Mutations in an antibody Fv designed against GcvH

The target was glycine cleavage system protein GcvH from Christensenella: MNAPENLRYTQTHEWIAFTQDGKAKIGITDYAQQVLGDVVYVSLPHSGEEYKKGDIFADVESVKTEAEIYMPMDGKILTANMALVEQPQRVNEDAYGSWLVEVRGLKDEGLLGAAEYEKFVEALSTNG

The starting heavy (HC) and light (LC) variable domains, each numbered sequentially, were: VH: DVQLVESGGGLVQPGGSRKLSCSASGFTVSSYKMHWVRQAPEKGLEWVAYISKGSDLTYYADTVKGRFTISRDDPKNTLFLQMTSLRSEDTAMYYCVRGSRSRRSNFIGFWGQGTTLTVSS VL: DIVMTQATSSVPVTPGESVSISCRSSKSLLNLQRINKLYWFLQRPGQSPQLLIYRASNRLSGVPDRFSGSGSGTAFTLTISRLEAEDVGVYYCMQDLERPLTFGAGTKLELK

Computed backbone of the complex, before any changes:
Amino acid sequence: MNAPENLRYTQTHEWIAFTQDGKAKIGITDYAQQVLGDVVYVSLPHSGEEYKKGDIFADVESVKTEAEIYMPMDGKILTANMALVEQPQRVNEDAYGSWLVEVRGLKDEGLLGAAEYEKFVEALSTNG
Amino acid sequence: DVQLVESGGGLVQPGGSRKLSCSASGFTVSSYKMHWVRQAPEKGLEWVAYISKGSDLTYYADTVKGRFTISRDDPKNTLFLQMTSLRSEDTAMYYCVRGSRSRRSNFIGFWGQGTTLTVSS
Amino acid sequence: DIVMTQATSSVPVTPGESVSISCRSSKSLLNLQRINKLYWFLQRPGQSPQLLIYRASNRLSGVPDRFSGSGSGTAFTLTISRLEAEDVGVYYCMQDLERPLTFGAGTKLELK
């Protein structure tokens, strides 16, 4: 499970891909989808909604549990990936290709790089 | 002002059917995860059923699976629990409970006042 | 299913004292985001349950600051400092980490 080098990460297992024109895509990491198990439902926000850091903007549900997905910084939803609503199992099949939302307003500040994220995840496995 | 009002309880014979209603005001039912929770006389709390926000994904406790159906009517802002093949052990106060929302700190556990179902001969 | 255990079923109390109520879970309640999915409710006589503490340690708005939650993983405590007569009733812990949602059996506080 190697975290892609070109992404940024949070300690709550979101990945962030900064794209052109001040936009970013947000998804959950491969580690997160493994912990959740088989994803059966994804709830996504509407375009134009604004969220503050720490707000819940999405839900990902598996057969036994759910994860509330937190906004890593203040931002505005540009597009939700409605393909995931139709085929939620794509989160399991390709976590790093399965973006949840595209947003504006995020900055590459206070985020983990791939090596830092992998070290963080390894510490969870040994400490529990 | 947030309010949940359950109705439809009462006395039912074993093997019978009953539909409980929960009328909501002050919020939109389909925007929240909604639950039914019951409490038998002099007993603790038991979760019964769940319906997801924005969709009809549903889950049930094993004790009611196959007999109970949770649903909602969005135009009427109302949650339902359809119960069939009722047993004496289904006798309880039934609560409608608003769960969490995906935005801001609208945490929950907001509970209605309950409606009593008695399953007895 | 996650088993929630409240070992003490009843505690006689006197207004003004501090009391703690324990809750244990059969598995860690920390979720993916490192949040404890543990909640405390009070059911006063003749009333429906009401939420006091969410995510182990957060007081719901309007809940007095004499209520505090602590603990993590599998062991949790609700503490009531300077108990008031209106605080009597049954206290339940609950988890929402996994379905089915499960409650402890309750701990009743009653005046001596």

Every structure and binding outcome described here was computed, and none was measured.

Candidate 1. The HC Lys53Met + HC Ser55Met form was predicted to grip the target about as tightly as the starting design. In CDR-H2, HC Met53 gave up the lysine's salt bridge to target Asp59 and backbone hydrogen bond to target Tyr41, while HC Met55 newly leaned against that tyrosine. The added nonpolar contact may have offset the losses, and the starting design remained the current lead.

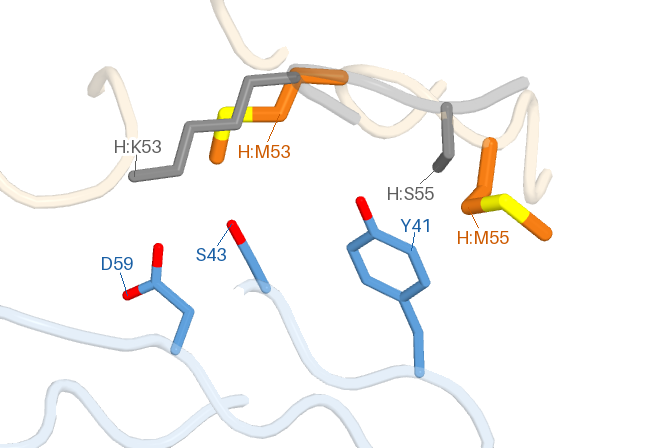
HC Lys53Met + HC Ser55Met near target Tyr41, Ser43 and Asp59, with old side chains gray, new ones orange and target residues blue. Here and below, any dashes link polar atoms that lie close in one sampled model; the discussion ignores those that don't recur across predictions.

Candidate 2. With HC Arg103Lys + LC Arg99Glu, predicted binding went down sharply, and the complex could not be modelled reliably. The first mutation kept a positive charge in CDR-H3. The second reversed one in CDR-L3, where arginine had paired with target Glu61, making repulsion the likelier, though unproven, cause.

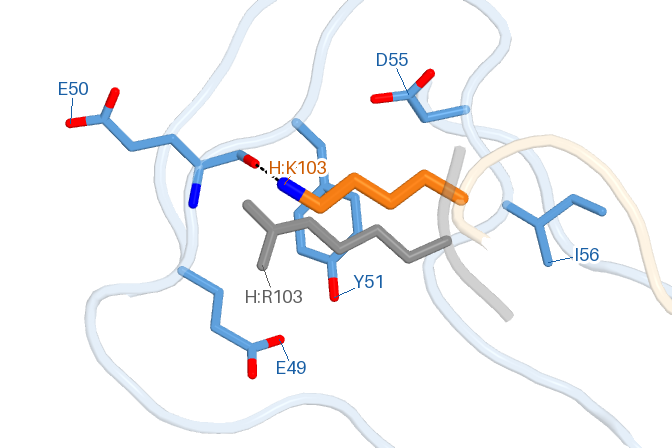
HC Arg103Lys near target Glu50, Tyr51, Asp55 and Ile56.

Candidate 3. For HC Ser55Arg + LC Leu32Ile, binding was expected to stay level with the current lead. HC Arg55 reached target Tyr41. In CDR-L1, isoleucine kept leucine's contacts with target His13 and the helix residues Ala32 and Val35, and added Leu36. This largely nonpolar patch apparently accepted either isomer. Neither mutation was kept.

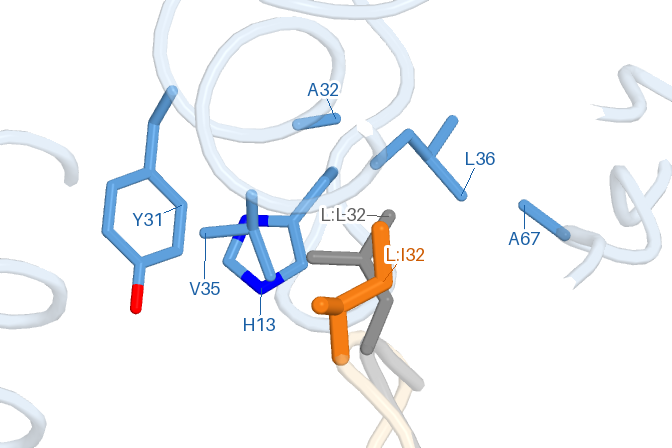
LC Leu32Ile near target His13, Ala32, Val35 and Leu36.

Candidate 4. The HC Ser102Gly + HC Arg103Pro variant, set against the current lead, was a roughly equivalent binder in the prediction. Proline, which has no backbone NH, lost the arginine's hydrogen bonds to the main chain of target Glu50 and Ile56 but rested against Tyr51 and Ile56. HC Gly102, like the serine, only grazed the target. Packing may have substituted for hydrogen bonding, and the lead stood.

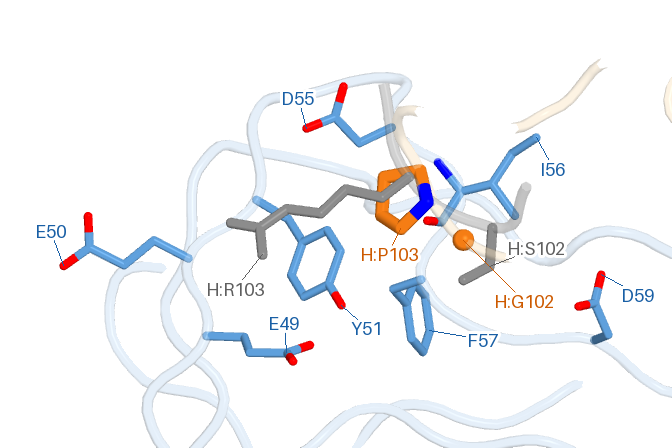
HC Ser102Gly + HC Arg103Pro near target Glu50, Tyr51 and Ile56.

Candidate 5. HC Tyr50Phe + LC Leu32Asp rendered the binder far less sticky in the model, with no dependable placement on the target. Phenylalanine removed the CDR-H2 hydroxyl that had bonded to target Glu61, and aspartate put a charge where leucine had met Ala32 and Val35. Burying a carboxylate there would plausibly be costly, but the two effects were not separated.

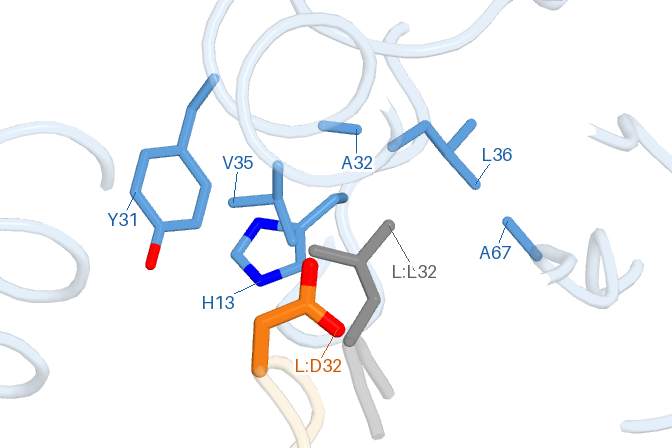
LC Leu32Asp near target His13, Ala32 and Val35.

Candidate 6. HC Lys33His + LC Leu32Met was predicted to compromise binding severely, and the binding geometry became uncertain. In CDR-H1, the lysine had bridged target Asp59 and Glu66, which a shorter, mostly neutral histidine would struggle to do. Since methionine preserved leucine's nonpolar character, the lost charge was the more probable explanation.

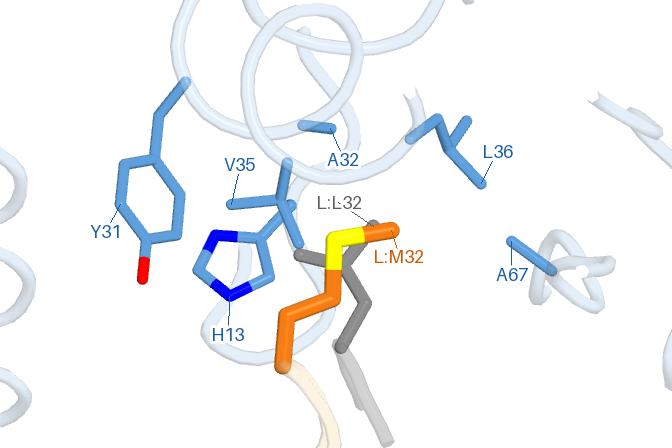
LC Leu32Met near target His13, Ala32 and Val35.

Candidate 7. The HC Leu57Val + HC Arg103Lys + HC Ser105Ala + HC Asn106Phe form was predicted to grip more tightly, and became the current lead. HC Lys103 kept the arginine's contacts and added a salt bridge to Asp55 in a target loop. HC Val57 retained target Tyr41 but withdrew from Val40 and Glu61, HC Ala105 brushed Ile56 and Glu68, and HC Phe106 found no lasting partner. No single mutation could be credited, although the tolerated lysine pointed further to LC Arg99Glu as the problem in candidate 2.

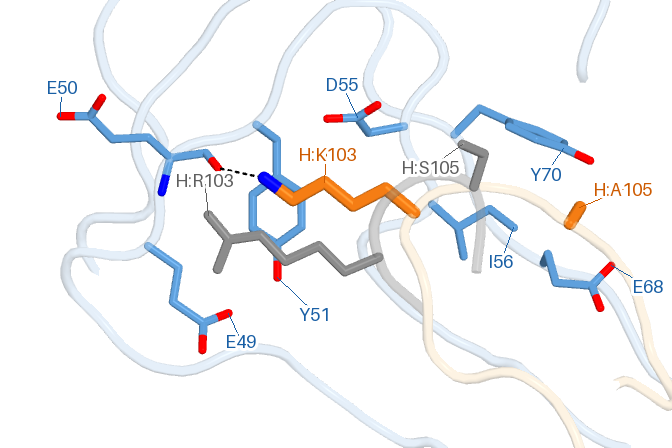
HC Arg103Lys + HC Ser105Ala near target Glu50, Asp55, Ile56 and Glu68.

Candidate 8. With HC Lys53Leu + HC Arg104Leu + LC Leu32Gly + LC Arg55Pro, computed binding fell steeply, leaving no trustworthy complex. The mutations removed the lysine that had bonded to target Ser43 and Asp59, the leucine that had covered the helix patch, and two arginines at the fringe. Glycine and proline could also have disturbed the LC loops, so the cause remained open.

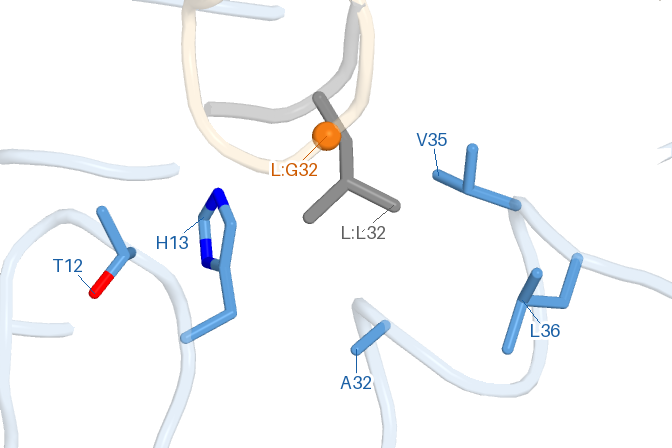
LC Leu32Gly near target His13, Ala32, Val35 and Leu36.

Candidate 9. For HC Ser52Ile, binding was expected to remain about that of the current lead. The larger CDR-H2 side chain kept its contact with target Tyr41 and reached Glu61, while HC Lys33 lost its salt bridge to Asp59. Gain and loss may have cancelled, and the serine stayed.

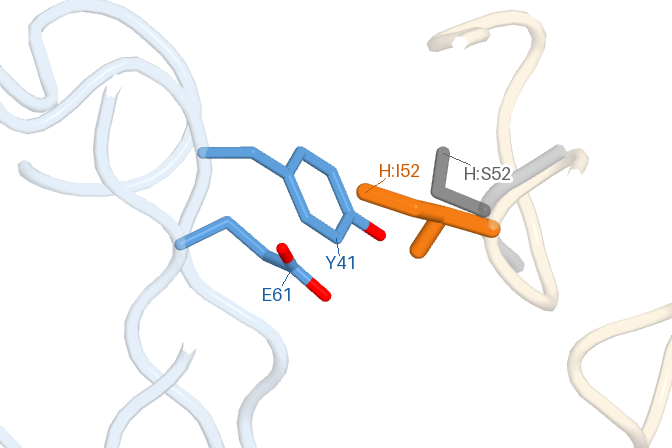
HC Ser52Ile near target Tyr41 and Glu61.

Candidate 10. The HC Lys53Tyr + HC Ala105Leu + HC Phe107Met + LC Leu32Tyr variant was modelled as about equal to the current lead. HC Tyr53 kept the backbone bond to target Tyr41 but lost the bonds to Ser43 and Asp59. HC Leu105 settled against Ile56, and HC Met107 stayed clear of the target. LC Tyr32 extended to Ala67 but lost the backbone bond to His13. Packing again seemed to replace polar contacts without net benefit, and nothing was carried forward.

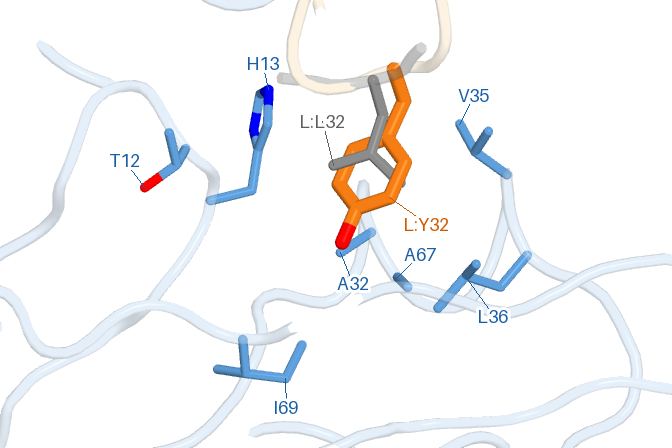
LC Leu32Tyr near target His13, Val35, Leu36 and Ala67.

Candidate 11. HC Gly99Gln made the binder stickier in the prediction, and joined the current lead. Where glycine had offered no side chain, glutamine hydrogen-bonded from CDR-H3 to Glu66 on a target strand. Farther along the loop, HC Arg104 engaged target Lys53 and Gly54, and HC Phe106 met Ile56, although HC Lys103 released Glu50. The gain probably came from both the amide–carboxylate bond and a reseated loop.

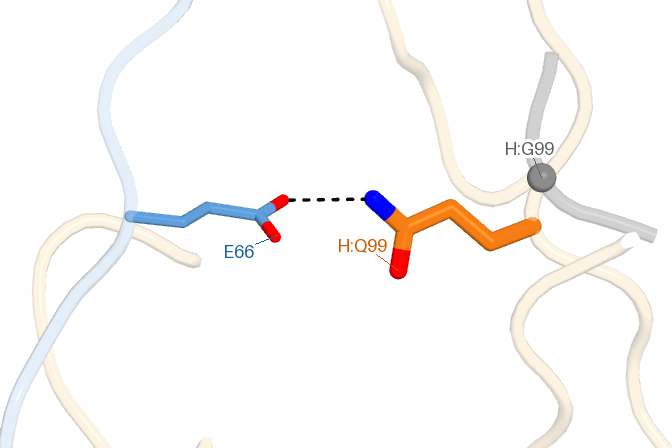
HC Gly99Gln near target Glu66.

Candidate 12. LC Leu32Phe was predicted to leave binding essentially untouched, and was not adopted. Phenylalanine kept target His13, Ala32 and Val35, exchanged Tyr31 for Leu36 and Ala67, and made a backbone bond to His13. The patch evidently had room for a ring but did not reward it.

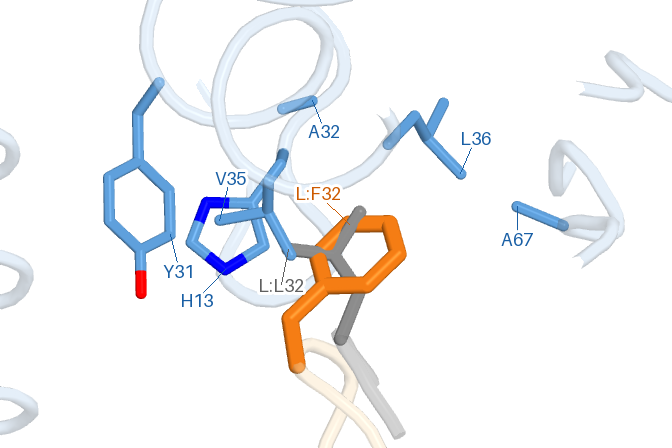
LC Leu32Phe near target His13, Tyr31, Val35, Leu36 and Ala67.

Candidate 13. The HC Tyr50Trp + HC Ser52Tyr + HC Arg104Tyr + LC Asn31Gly form was predicted to grip less tightly than the current lead. HC Tyr104 forfeited the arginine's salt bridge to target Asp55 and hydrogen bond to the Lys53 backbone, and HC Trp50 lost the hydrogen bond to Glu61. HC Tyr52 bonded to Asp59 as HC Lys33 let go of it, while LC Gly31 lost only a glancing contact with Glu68. The net loss of polar pairings offered a plausible explanation.

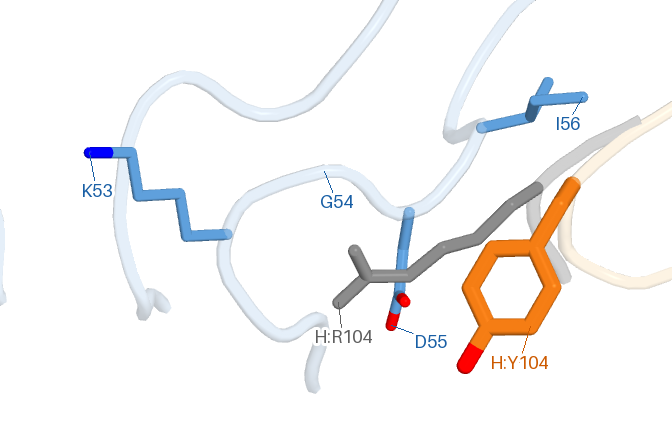
HC Arg104Tyr near target Lys53, Gly54, Asp55 and Ile56.

Candidate 14. With HC Tyr50Trp alone, predicted binding stayed put, as did the lead. Tryptophan still lay against target Glu61 without the hydrogen bond, and HC Tyr59 lost its bond to the Ser62 backbone. The hydroxyl thus appeared dispensable, suggesting that the other mutations contributed to the declines in candidates 5 and 13.

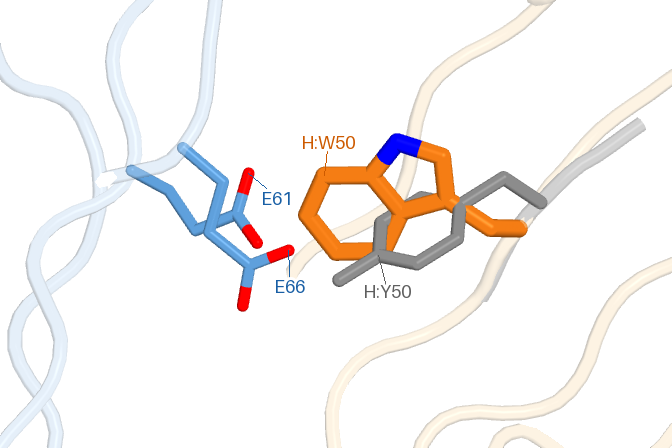
HC Tyr50Trp near target Glu61 and Glu66.

Candidate 15. For LC Leu97Phe, binding was expected to match the current lead. This CDR-L3 position hydrogen-bonded to target Thr65 through its backbone both before and after, which probably explained why the side chain mattered little. Leucine was retained.

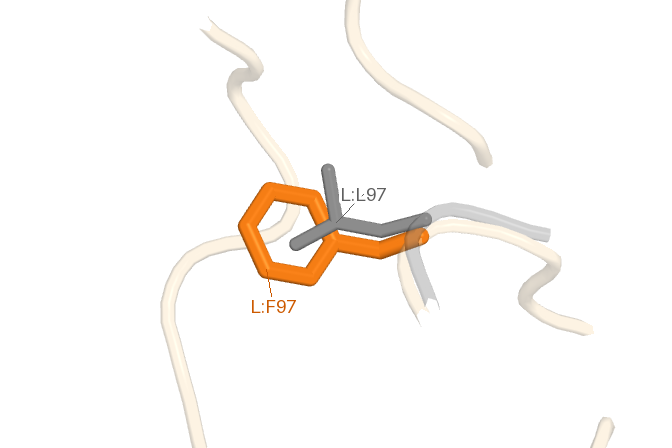
LC Leu97Phe, with no target residue near enough to be drawn.

Candidate 16. The HC Ser52Asn + LC Asn58Ile variant was a stronger binder than the current lead in the prediction, and replaced it. HC Asn52 only skimmed target Tyr41 and Glu61, and LC position 58, in CDR-L2, had no persistent contact before or after. The contacts did not explain the gain, and neither mutation was tested alone.

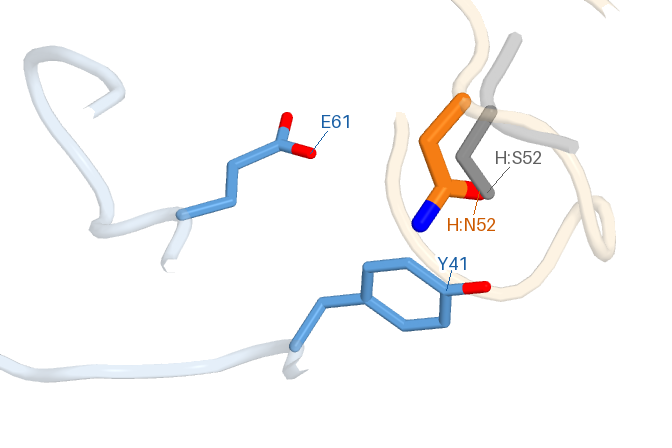
HC Ser52Asn near target Tyr41 and Glu61.

Candidate 17. LC Lys37Arg left the modelled binder neither more nor less sticky, and was not kept. Both side chains formed a salt bridge from CDR-L1 to target Glu68, suggesting that either cation would serve.

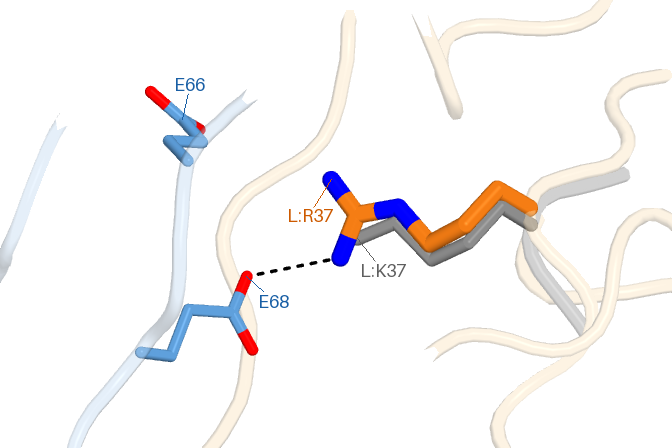
LC Lys37Arg near target Glu66 and Glu68.

The best design was candidate 16, which carried HC Ser52Asn + HC Leu57Val + HC Gly99Gln + HC Arg103Lys + HC Ser105Ala + HC Asn106Phe + LC Asn58Ile. It was predicted to bind far better than the starting design, through a confidently modelled interface.

Its sequence was: VH: DVQLVESGGGLVQPGGSRKLSCSASGFTVSSYKMHWVRQAPEKGLEWVAYINKGSDVTYYADTVKGRFTISRDDPKNTLFLQMTSLRSEDTAMYYCVRQSRSKRAFFIGFWGQGTTLTVSS VL: DIVMTQATSSVPVTPGESVSISCRSSKSLLNLQRINKLYWFLQRPGQSPQLLIYRASIRLSGVPDRFSGSGSGTAFTLTISRLEAEDVGVYYCMQDLERPLTFGAGTKLELK

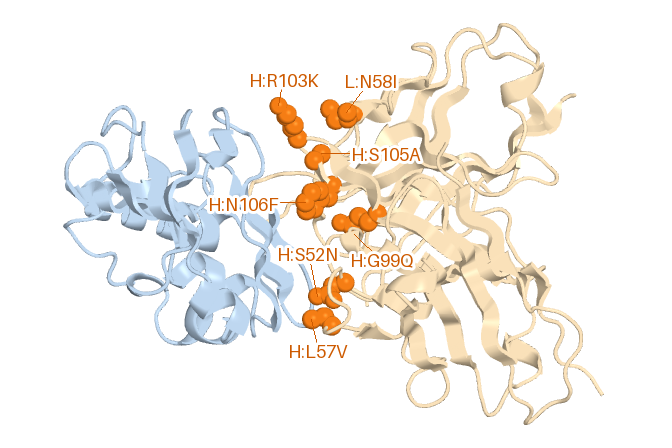
The final complex, with the target pale blue, the binder pale orange and side chains that differ from the start as orange spheres.

The predictions favored cations and hydrogen-bond donors facing the target's acidic residues. HC Lys33 paired with target Asp59, Glu61 and Glu66, LC Arg99 with Glu61, HC Arg104 with Asp55, and lysine or arginine at LC 37 with Glu68. HC Gln99, bonded to target Glu66, was the only mutation shown to improve predicted binding by itself.

They also favored a sizeable nonpolar or aromatic residue at LC 32 against target His13 and the neighboring helix, and an aromatic ring at HC 50 against Glu61. HC Phe106 added packing against target Ile56, Asp59 and Glu68. HC 53, HC 103 and LC 97 made backbone hydrogen bonds to target Tyr41, Ile56 and Thr65, respectively, and tolerated different side chains.

The changes to avoid were removing the charge at HC 33 or HC 104, reversing it at LC 99, and placing aspartate or glycine at LC 32, although each was seen only alongside other mutations. Simply enlarging a side chain that already touched the target brought no predicted gain.